# Side-chain replacements in a nanobody directed at a Streptomyces Uma2 family endonuclease

The site on this Uma2 family endonuclease from Streptomyces posed a mixed chemical problem. Its strands presented hydrophobic side chains, while the adjoining helix and loops carried charged groups and polar backbone, which are costly to bury without hydrogen-bond partners. All structures and binding outcomes described here were computed, and none was measured.

Target sequence: MSVAEEHTGVITQDDFEELARVGYRIHEAIRLEFVNGKIGVKKLPDGDHGRMIIRLAQKCLQQTQGLWLHQGQGLRVGPYRSGNAIPDAVLAPDDAFEGQSDWPEPDAVLMVVEVTSWDSDTNQRDRIDKPRAYAETGIPVYLLVDRDNHELRVHWGPANGSTS

Starting nanobody: EVQLVESGGGLVQAGGSLRLSCAASGFTFSIGITTWYRQAPGKEREWVAAIFPLDLIDYADSVKGRFTISRDNSKNTVYLQMNSLKPEDTAVYYCNVLVALSGSKKYEYWGQGTQVTVSS

The two are predicted to dock like this:
Amino acid sequence: MSVAEEHTGVITQDDFEELARVGYRIHEAIRLEFVNGKIGVKKLPDGDHGRMIIRLAQKCLQQTQGLWLHQGQGLRVGPYRSGNAIPDAVLAPDDAFEGQSDWPEPDAVLMVVEVTSWDSDTNQRDRIDKPRAYAETGIPVYLLVDRDNHELRVHWGPANGSTS
Amino acid sequence: EVQLVESGGGLVQAGGSLRLSCAASGFTFSIGITTWYRQAPGKEREWVAAIFPLDLIDYADSVKGRFTISRDNSKNTVYLQMNSLKPEDTAVYYCNVLVALSGSKKYEYWGQGTQVTVSS
């Protein structure tokens, strides 16, 4: 057996990415993630979720020149970039993903944003698994908009900025 | 070309205050993550305060309530207001910027540092 089978368990990242592509082709609302070796379904946003993202995007446009709050952008994440996530928003230059695959490398990403919902499976992924994956990726900031506790949580890991 | 210049360091008595400035050219602070670090002799460099895009801010526990980071976009300058200074705050303070100007990559820049000395 190859070392790759020991590493990925049942499904490889290449298998996942093909599954995700086929799923989206069947229906554009089907959005899959591959985090911590598990396939998850990205929940469709509701209106309150969308309003929160739009307000952040408006703030981004007011405060920055050349940064955009990208929505629906998939990224390769985690150690060895072996996971796949679709943050609710990604703060990066407007041209950061130009000409790249469906799952670009996150090297220009300054911040990812997740808006939680009342769902215990989403809360575990959003509060624990994704922040860990993003930190392991080298994305310096993870902003959790916590609708359940009515707060913003910033997960800042200076490993990218403190390694001199 | 990105350049960062720190200023405002000096000698101060315990309990006093100093305001550090980091002036930038070659980019706008609002598009990056700006972090103040410090390094005392014989110790590893440590972060103390960070200001992120969208006006998000974080502090190290050791300085919460005493230090305030801010950004003045009209002067393209980030400040660190340091109050209630203690001898253990003695260090060289560095301005650091992590920025993605264009393309698919982030870049890190450091200033040369400014000395803060707090006497007892």

Residues were numbered sequentially along each chain, without an antibody numbering scheme. In the starting model, the binder's CDR2 lay across the target's strands and helix, CDR1 reached the end of that helix, and CDR3 followed the loops around target Asp95 and Asp107. Each variant was compared with its parent, the best design up to that point.

## D55H and K106A

Predicted binding after D55H and K106A was reduced. The binder's Lys106 had rested against target Ala108, Leu110 and Pro140 and donated hydrogen bonds to the backbone of Asp107 and Val109. Alanine kept only the main-chain bond to Asp107. Binder His55 preserved the hydrogen bond to target Gln63 but lost contact with Lys59. Removal of the lysine side chain was the likelier cause, although neither replacement was tested alone.

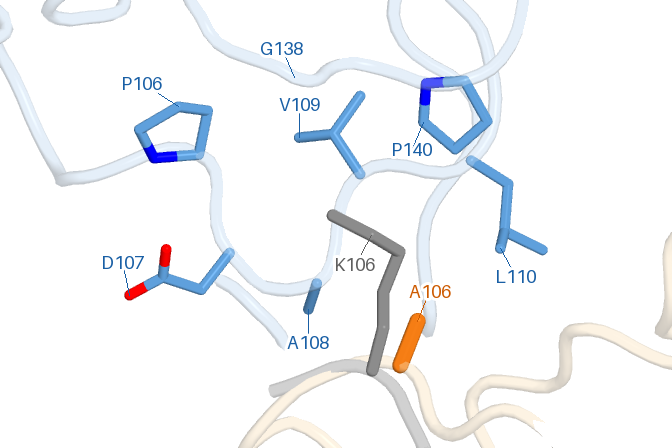
K106A beside target Asp107, Val109, Leu110 and Pro140, with the old side chain in gray, the new one in orange and target residues in blue. The close-ups each come from a single predicted structure, whose polar contacts are dashed; the text counts only contacts that most of the models share.

## F52W, G103Y and S104T

For F52W, G103Y and S104T, the computed outcome was negative for binding. Binder Trp52 met the same target residues as phenylalanine: Val141, Val154 and Trp156. In CDR3, Tyr103 reached target Ala96, but the hydrogen bonds from binder positions 102 and 103 to target Asp95 disappeared, as did the main-chain bond from position 104 to target Ala108. The bulkier residues may have displaced the loop tip.

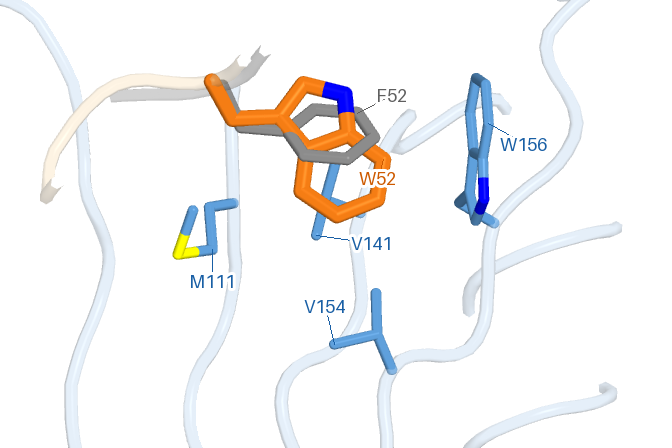
F52W among target Met111, Val141, Val154 and Trp156.

## L54V, A100V and E108N

L54V, A100V and E108N appeared detrimental to modelled binding. Both valines retained their predecessors' target partners: Lys59, Cys60 and Gln63 for position 54, and Pro93 and Leu110 for position 100. Binder residue 108 stayed peripheral. CDR3 again lost its hydrogen bonds to target Asp95 and Ala108, possibly because the branched Val100 shifted the loop.

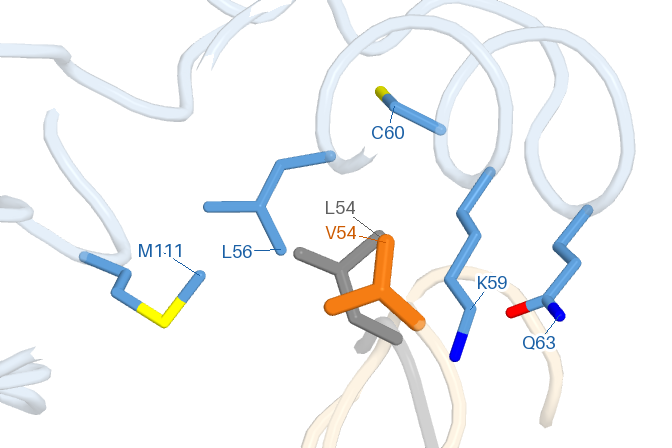
L54V beside target Lys59, Cys60 and Gln63.

## L56F and L98W

L56F and L98W made for a worse predicted binder. The binder's Leu56 had fitted among target Met111, Leu143 and Val154, whereas phenylalanine kept Leu143 and otherwise met Leu152 and the target's own Leu56. Binder Trp98 still contacted target Pro140, but binder Lys106 exchanged its hydrogen bond to target Val109 for one to Gly138. The aromatic rings seemed to rearrange the interface without filling it better.

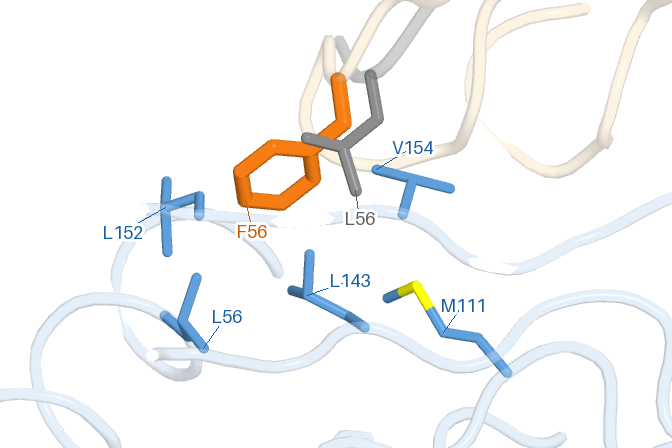
L56F among target Leu56, Met111, Leu143, Leu152 and Val154.

## L54N, D55R and V99Y

With L54N, D55R and V99Y, the binder's expected hold was far looser, and the variant could not be placed reliably on the target. In the parent, Leu54 and Asp55 both lay against target Lys59, while binder Val99 only grazed target Leu110. Asparagine would remove nonpolar surface and arginine would put a positive charge near that lysine, either of which could have contributed.

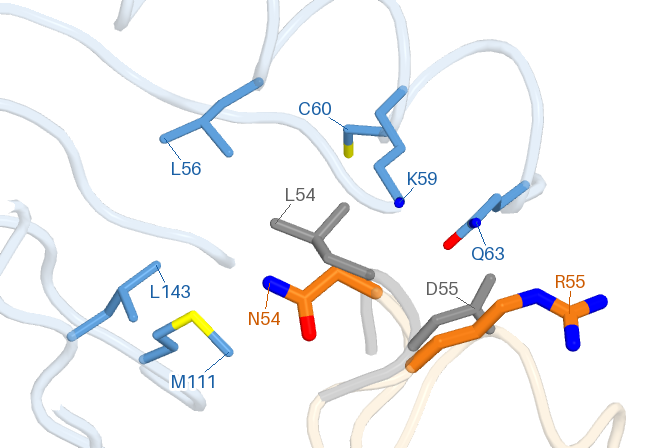
L54N and D55R, with the variant superimposed on the parent's pose, near target Lys59, Cys60 and Gln63.

## F52Y and D58M

After F52Y and D58M, computed binding was reduced. Binder Tyr52 stayed against target Val141 and Trp156 but lost Val154. That valine was instead contacted by binder Met58, which replaced an aspartate that had only brushed target Trp156. The tyrosine hydroxyl may have been poorly accommodated on this hydrophobic surface, though its effect was not separated from that of losing Asp58.

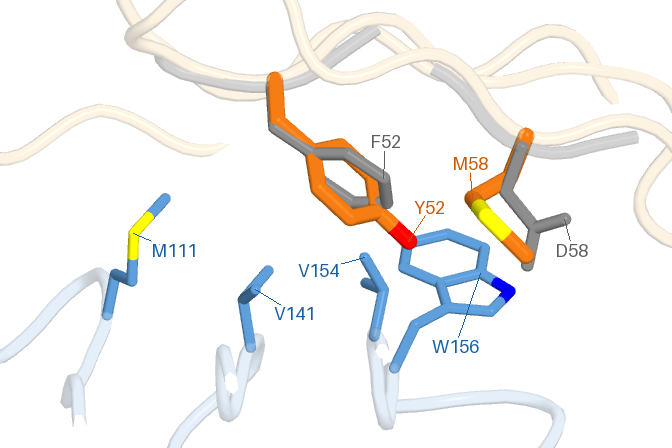
F52Y and D58M beside target Val141, Val154 and Trp156.

## S30N and S104F

For S30N and S104F, the predicted outcome was essentially flat, and the parent was retained. Binder Asn30 reproduced serine's hydrogen bond to the backbone of target Gln63. Binder Phe104 gave up the main-chain bond to target Ala108 and leaned on Ala96, while binder Gly103 lost its bond to target Asp95. Either those bonds contributed little or the new contact compensated for them.

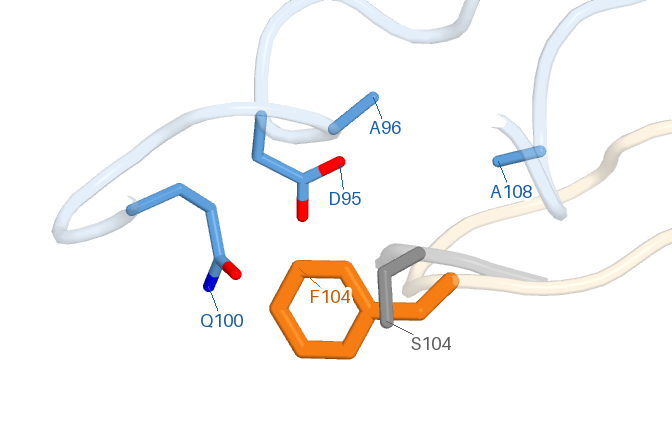
S104F near target Asp95, Ala96 and Ala108.

## S30D and K106V

S30D and K106V appeared strongly detrimental to predicted binding. Binder Asp30 touched target Thr64 but made no hydrogen bond to the Gln63 backbone, consistent with a carboxylate's inability to donate one. Binder Val106 kept the main-chain bond to target Asp107 and contacts with Ala108 and Leu110, but lost Pro140 and lysine's side-chain hydrogen bonds. Binder Ile31, Leu56 and Ser104 also lost contacts. Disturbing CDR1 and CDR3 together may explain the size of the decline.

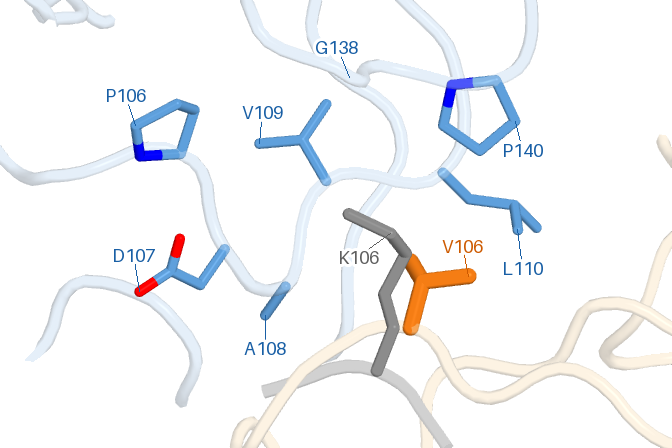
K106V beside target Asp107, Ala108, Leu110 and Pro140.

## L54Q and D55Y

L54Q and D55Y made for a far worse binder in the prediction, which yielded no dependable arrangement of the complex. The parent's Leu54 had covered target Lys59 and Cys60, and its Asp55 had hydrogen-bonded to target Gln63. A polar amide followed by a bulky ring was presumably a poor match for this face of the helix.

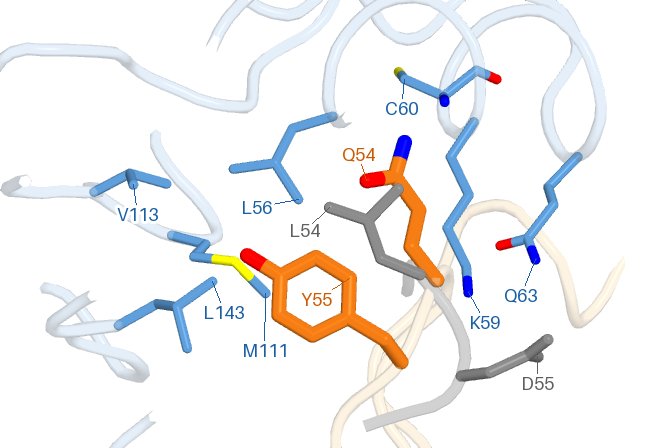
L54Q and D55Y, with the variant superimposed on the parent's pose, near target Lys59, Cys60 and Gln63.

## S30Y, I33Y and V99W

With S30Y, I33Y and V99W, the modelled hold on the target was looser. Binder Tyr30 lost the bond to target Gln63 and found no lasting partner. Binder Ile33 had contacted target Leu110, Pro140 and Trp156; tyrosine met Pro140 and Val141 and hydrogen-bonded to the Leu110 backbone. Binder Trp99 remained marginal. The new bond apparently did not offset the losses in CDR1.

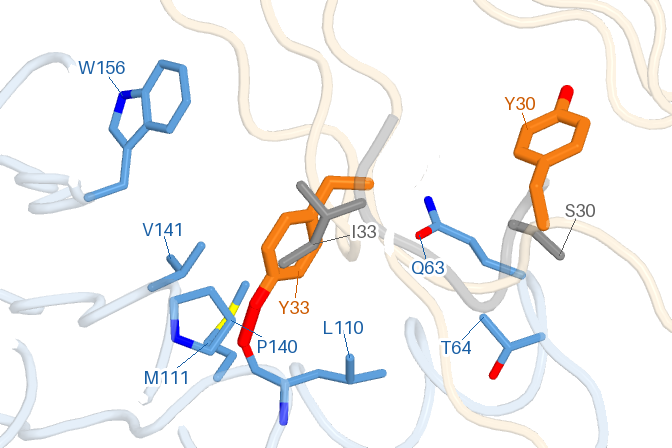
I33Y and S30Y with target Gln63, Leu110, Pro140, Val141 and Trp156.

## S30A, P53Q and K106L

Predicted binding after S30A, P53Q and K106L was reduced. Binder Leu106 preserved lysine's nonpolar contacts and added one with target Val109, but its side chain could form no hydrogen bonds. Binder Ala30 and Asp55 both lacked the parent's bonds to target Gln63. At binder position 53, glutamine lay against that Gln63 where proline had met target Leu91, and binder Leu56 lost target Met111 and Leu143. The losses were too dispersed to assign to one replacement.

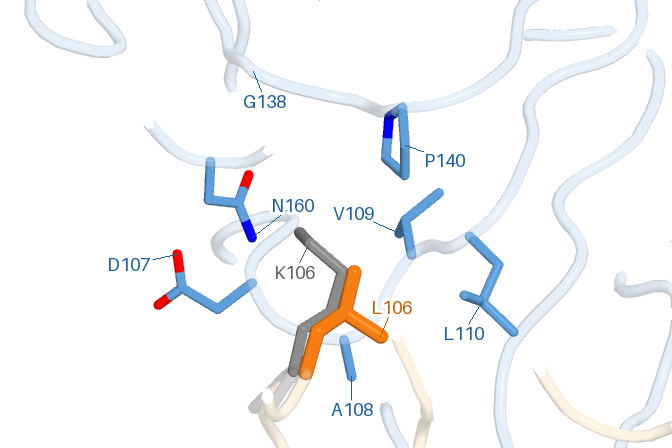
K106L beside target Ala108, Val109, Leu110 and Pro140.

## D55M, L98V and A100E

For D55M, L98V and A100E, the computed outcome was strongly negative, and the binder's position was too uncertain to read contacts from. In the parent, Asp55 had bonded to target Gln63, Leu98 had met target Pro140, and Ala100 had sat against target Pro93 and Leu110. Placing a glutamate in that last, nonpolar setting was one plausible cause.

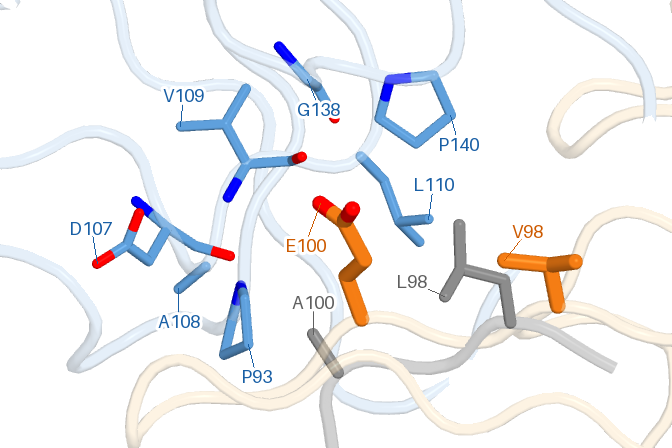
A100E and L98V near target Pro93, Leu110 and Pro140.

## I31T and K106R

I31T and K106R appeared beneficial to predicted binding, and this variant became the parent. Binder Arg106 retained lysine's interactions and added hydrogen bonds to the backbone of target Pro106 and Gly138. A guanidinium group spreads its donors more widely than an amine, which probably suited the carbonyls of these loops. Binder Thr31 kept isoleucine's contacts with target Thr64 and Leu67, and binder Ile33 gained target Val141. The contacts pointed to arginine, but no variant isolated its contribution.

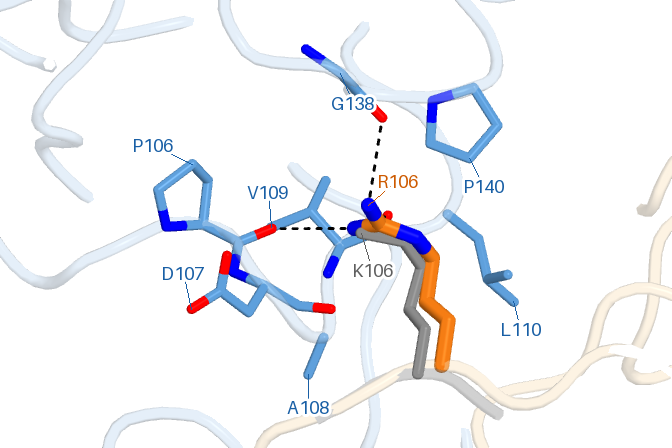
K106R among target Pro106, Asp107, Val109 and Gly138.

## L54E and L98F

Relative to the new parent, L54E and L98F made for a far worse predicted binder, modelled in a different pose. Binder Glu54 lay away from target Lys59 and Cys60, touching Gly40, bonding to the Val41 backbone and forming a salt bridge with Arg125. Binder Phe98 met target Val22 instead of Pro140. The relocation suggested that the original site accommodated the pair poorly, perhaps because a charge had replaced Leu54.

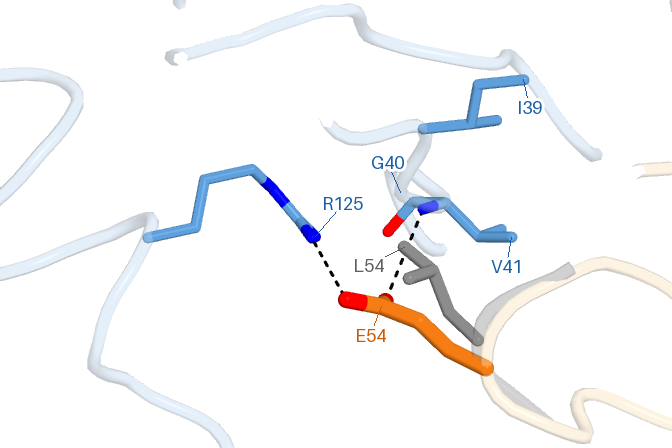
L54E, with the parent superimposed on the variant's pose, near target Gly40, Val41 and Arg125.

## T28A, F29V and T31D

With T28A, F29V and T31D, the expected hold was tighter, and all three replacements were carried forward. Binder Asp31 kept target Leu67, exchanged Thr64 for Gln65 and hydrogen-bonded to the backbone of Gln65 and Gly66. Binder Ala28 also met target Gln65, where threonine had lacked a stable partner, while binder position 29 remained unengaged. A carboxylate readily accepts bonds from backbone amides, which may have contributed to the shared gain. Elsewhere, CDR3 added contacts with target Ala108 and Val109, while binder Ile33 lost target Val141 and binder Leu54 lost its backbone bond to target Gln63.

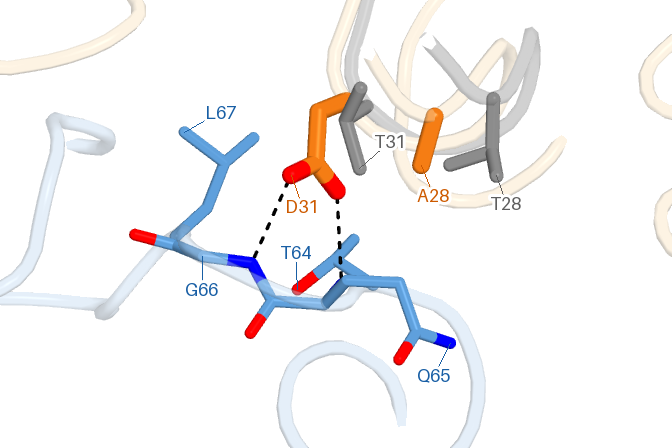
T31D and T28A beside target Thr64, Gln65, Gly66 and Leu67.

## The resulting design and the target's preferences

The best design carried T28A, F29V, I31D (by way of threonine) and K106R. It was predicted to bind far better than the starting nanobody, with a confidently modelled interface.

Final sequence: EVQLVESGGGLVQAGGSLRLSCAASGFAVSDGITTWYRQAPGKEREWVAAIFPLDLIDYADSVKGRFTISRDNSKNTVYLQMNSLKPEDTAVYYCNVLVALSGSKRYEYWGQGTQVTVSS

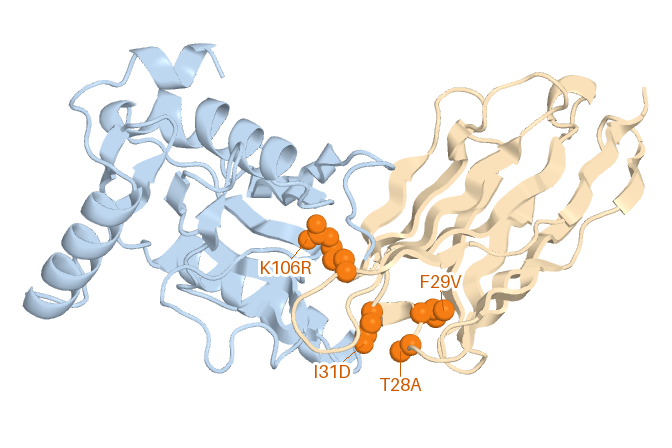
The whole final complex, with the target in pale blue, the binder in pale orange and side chains that differ from the start as orange spheres.

The predictions favored a hydrophobic centre left as it was. Binder Phe52 and Leu56 covered the target's strands, Trp47 and Ala50 met target Trp156, Leu54 lay on the helix, and Ile33 and Leu98 contacted target Pro140. Around this centre they favored side chains matched to the target's backbone: arginine at binder position 106, aspartate at 31, and a small donor such as serine or asparagine at 30. Binder Asp55 and Ser102 retained hydrogen bonds to target Gln63 and Asp95, respectively.

The predictions disfavored variants with polar or charged residues at binder position 54, aliphatic residues at 106, larger aromatics at 33, 52, 56 or 98, or valine or glutamate in place of Ala100. Because replacements were always made in groups, these preferences were inferred from the combinations tried and were not established for any position alone.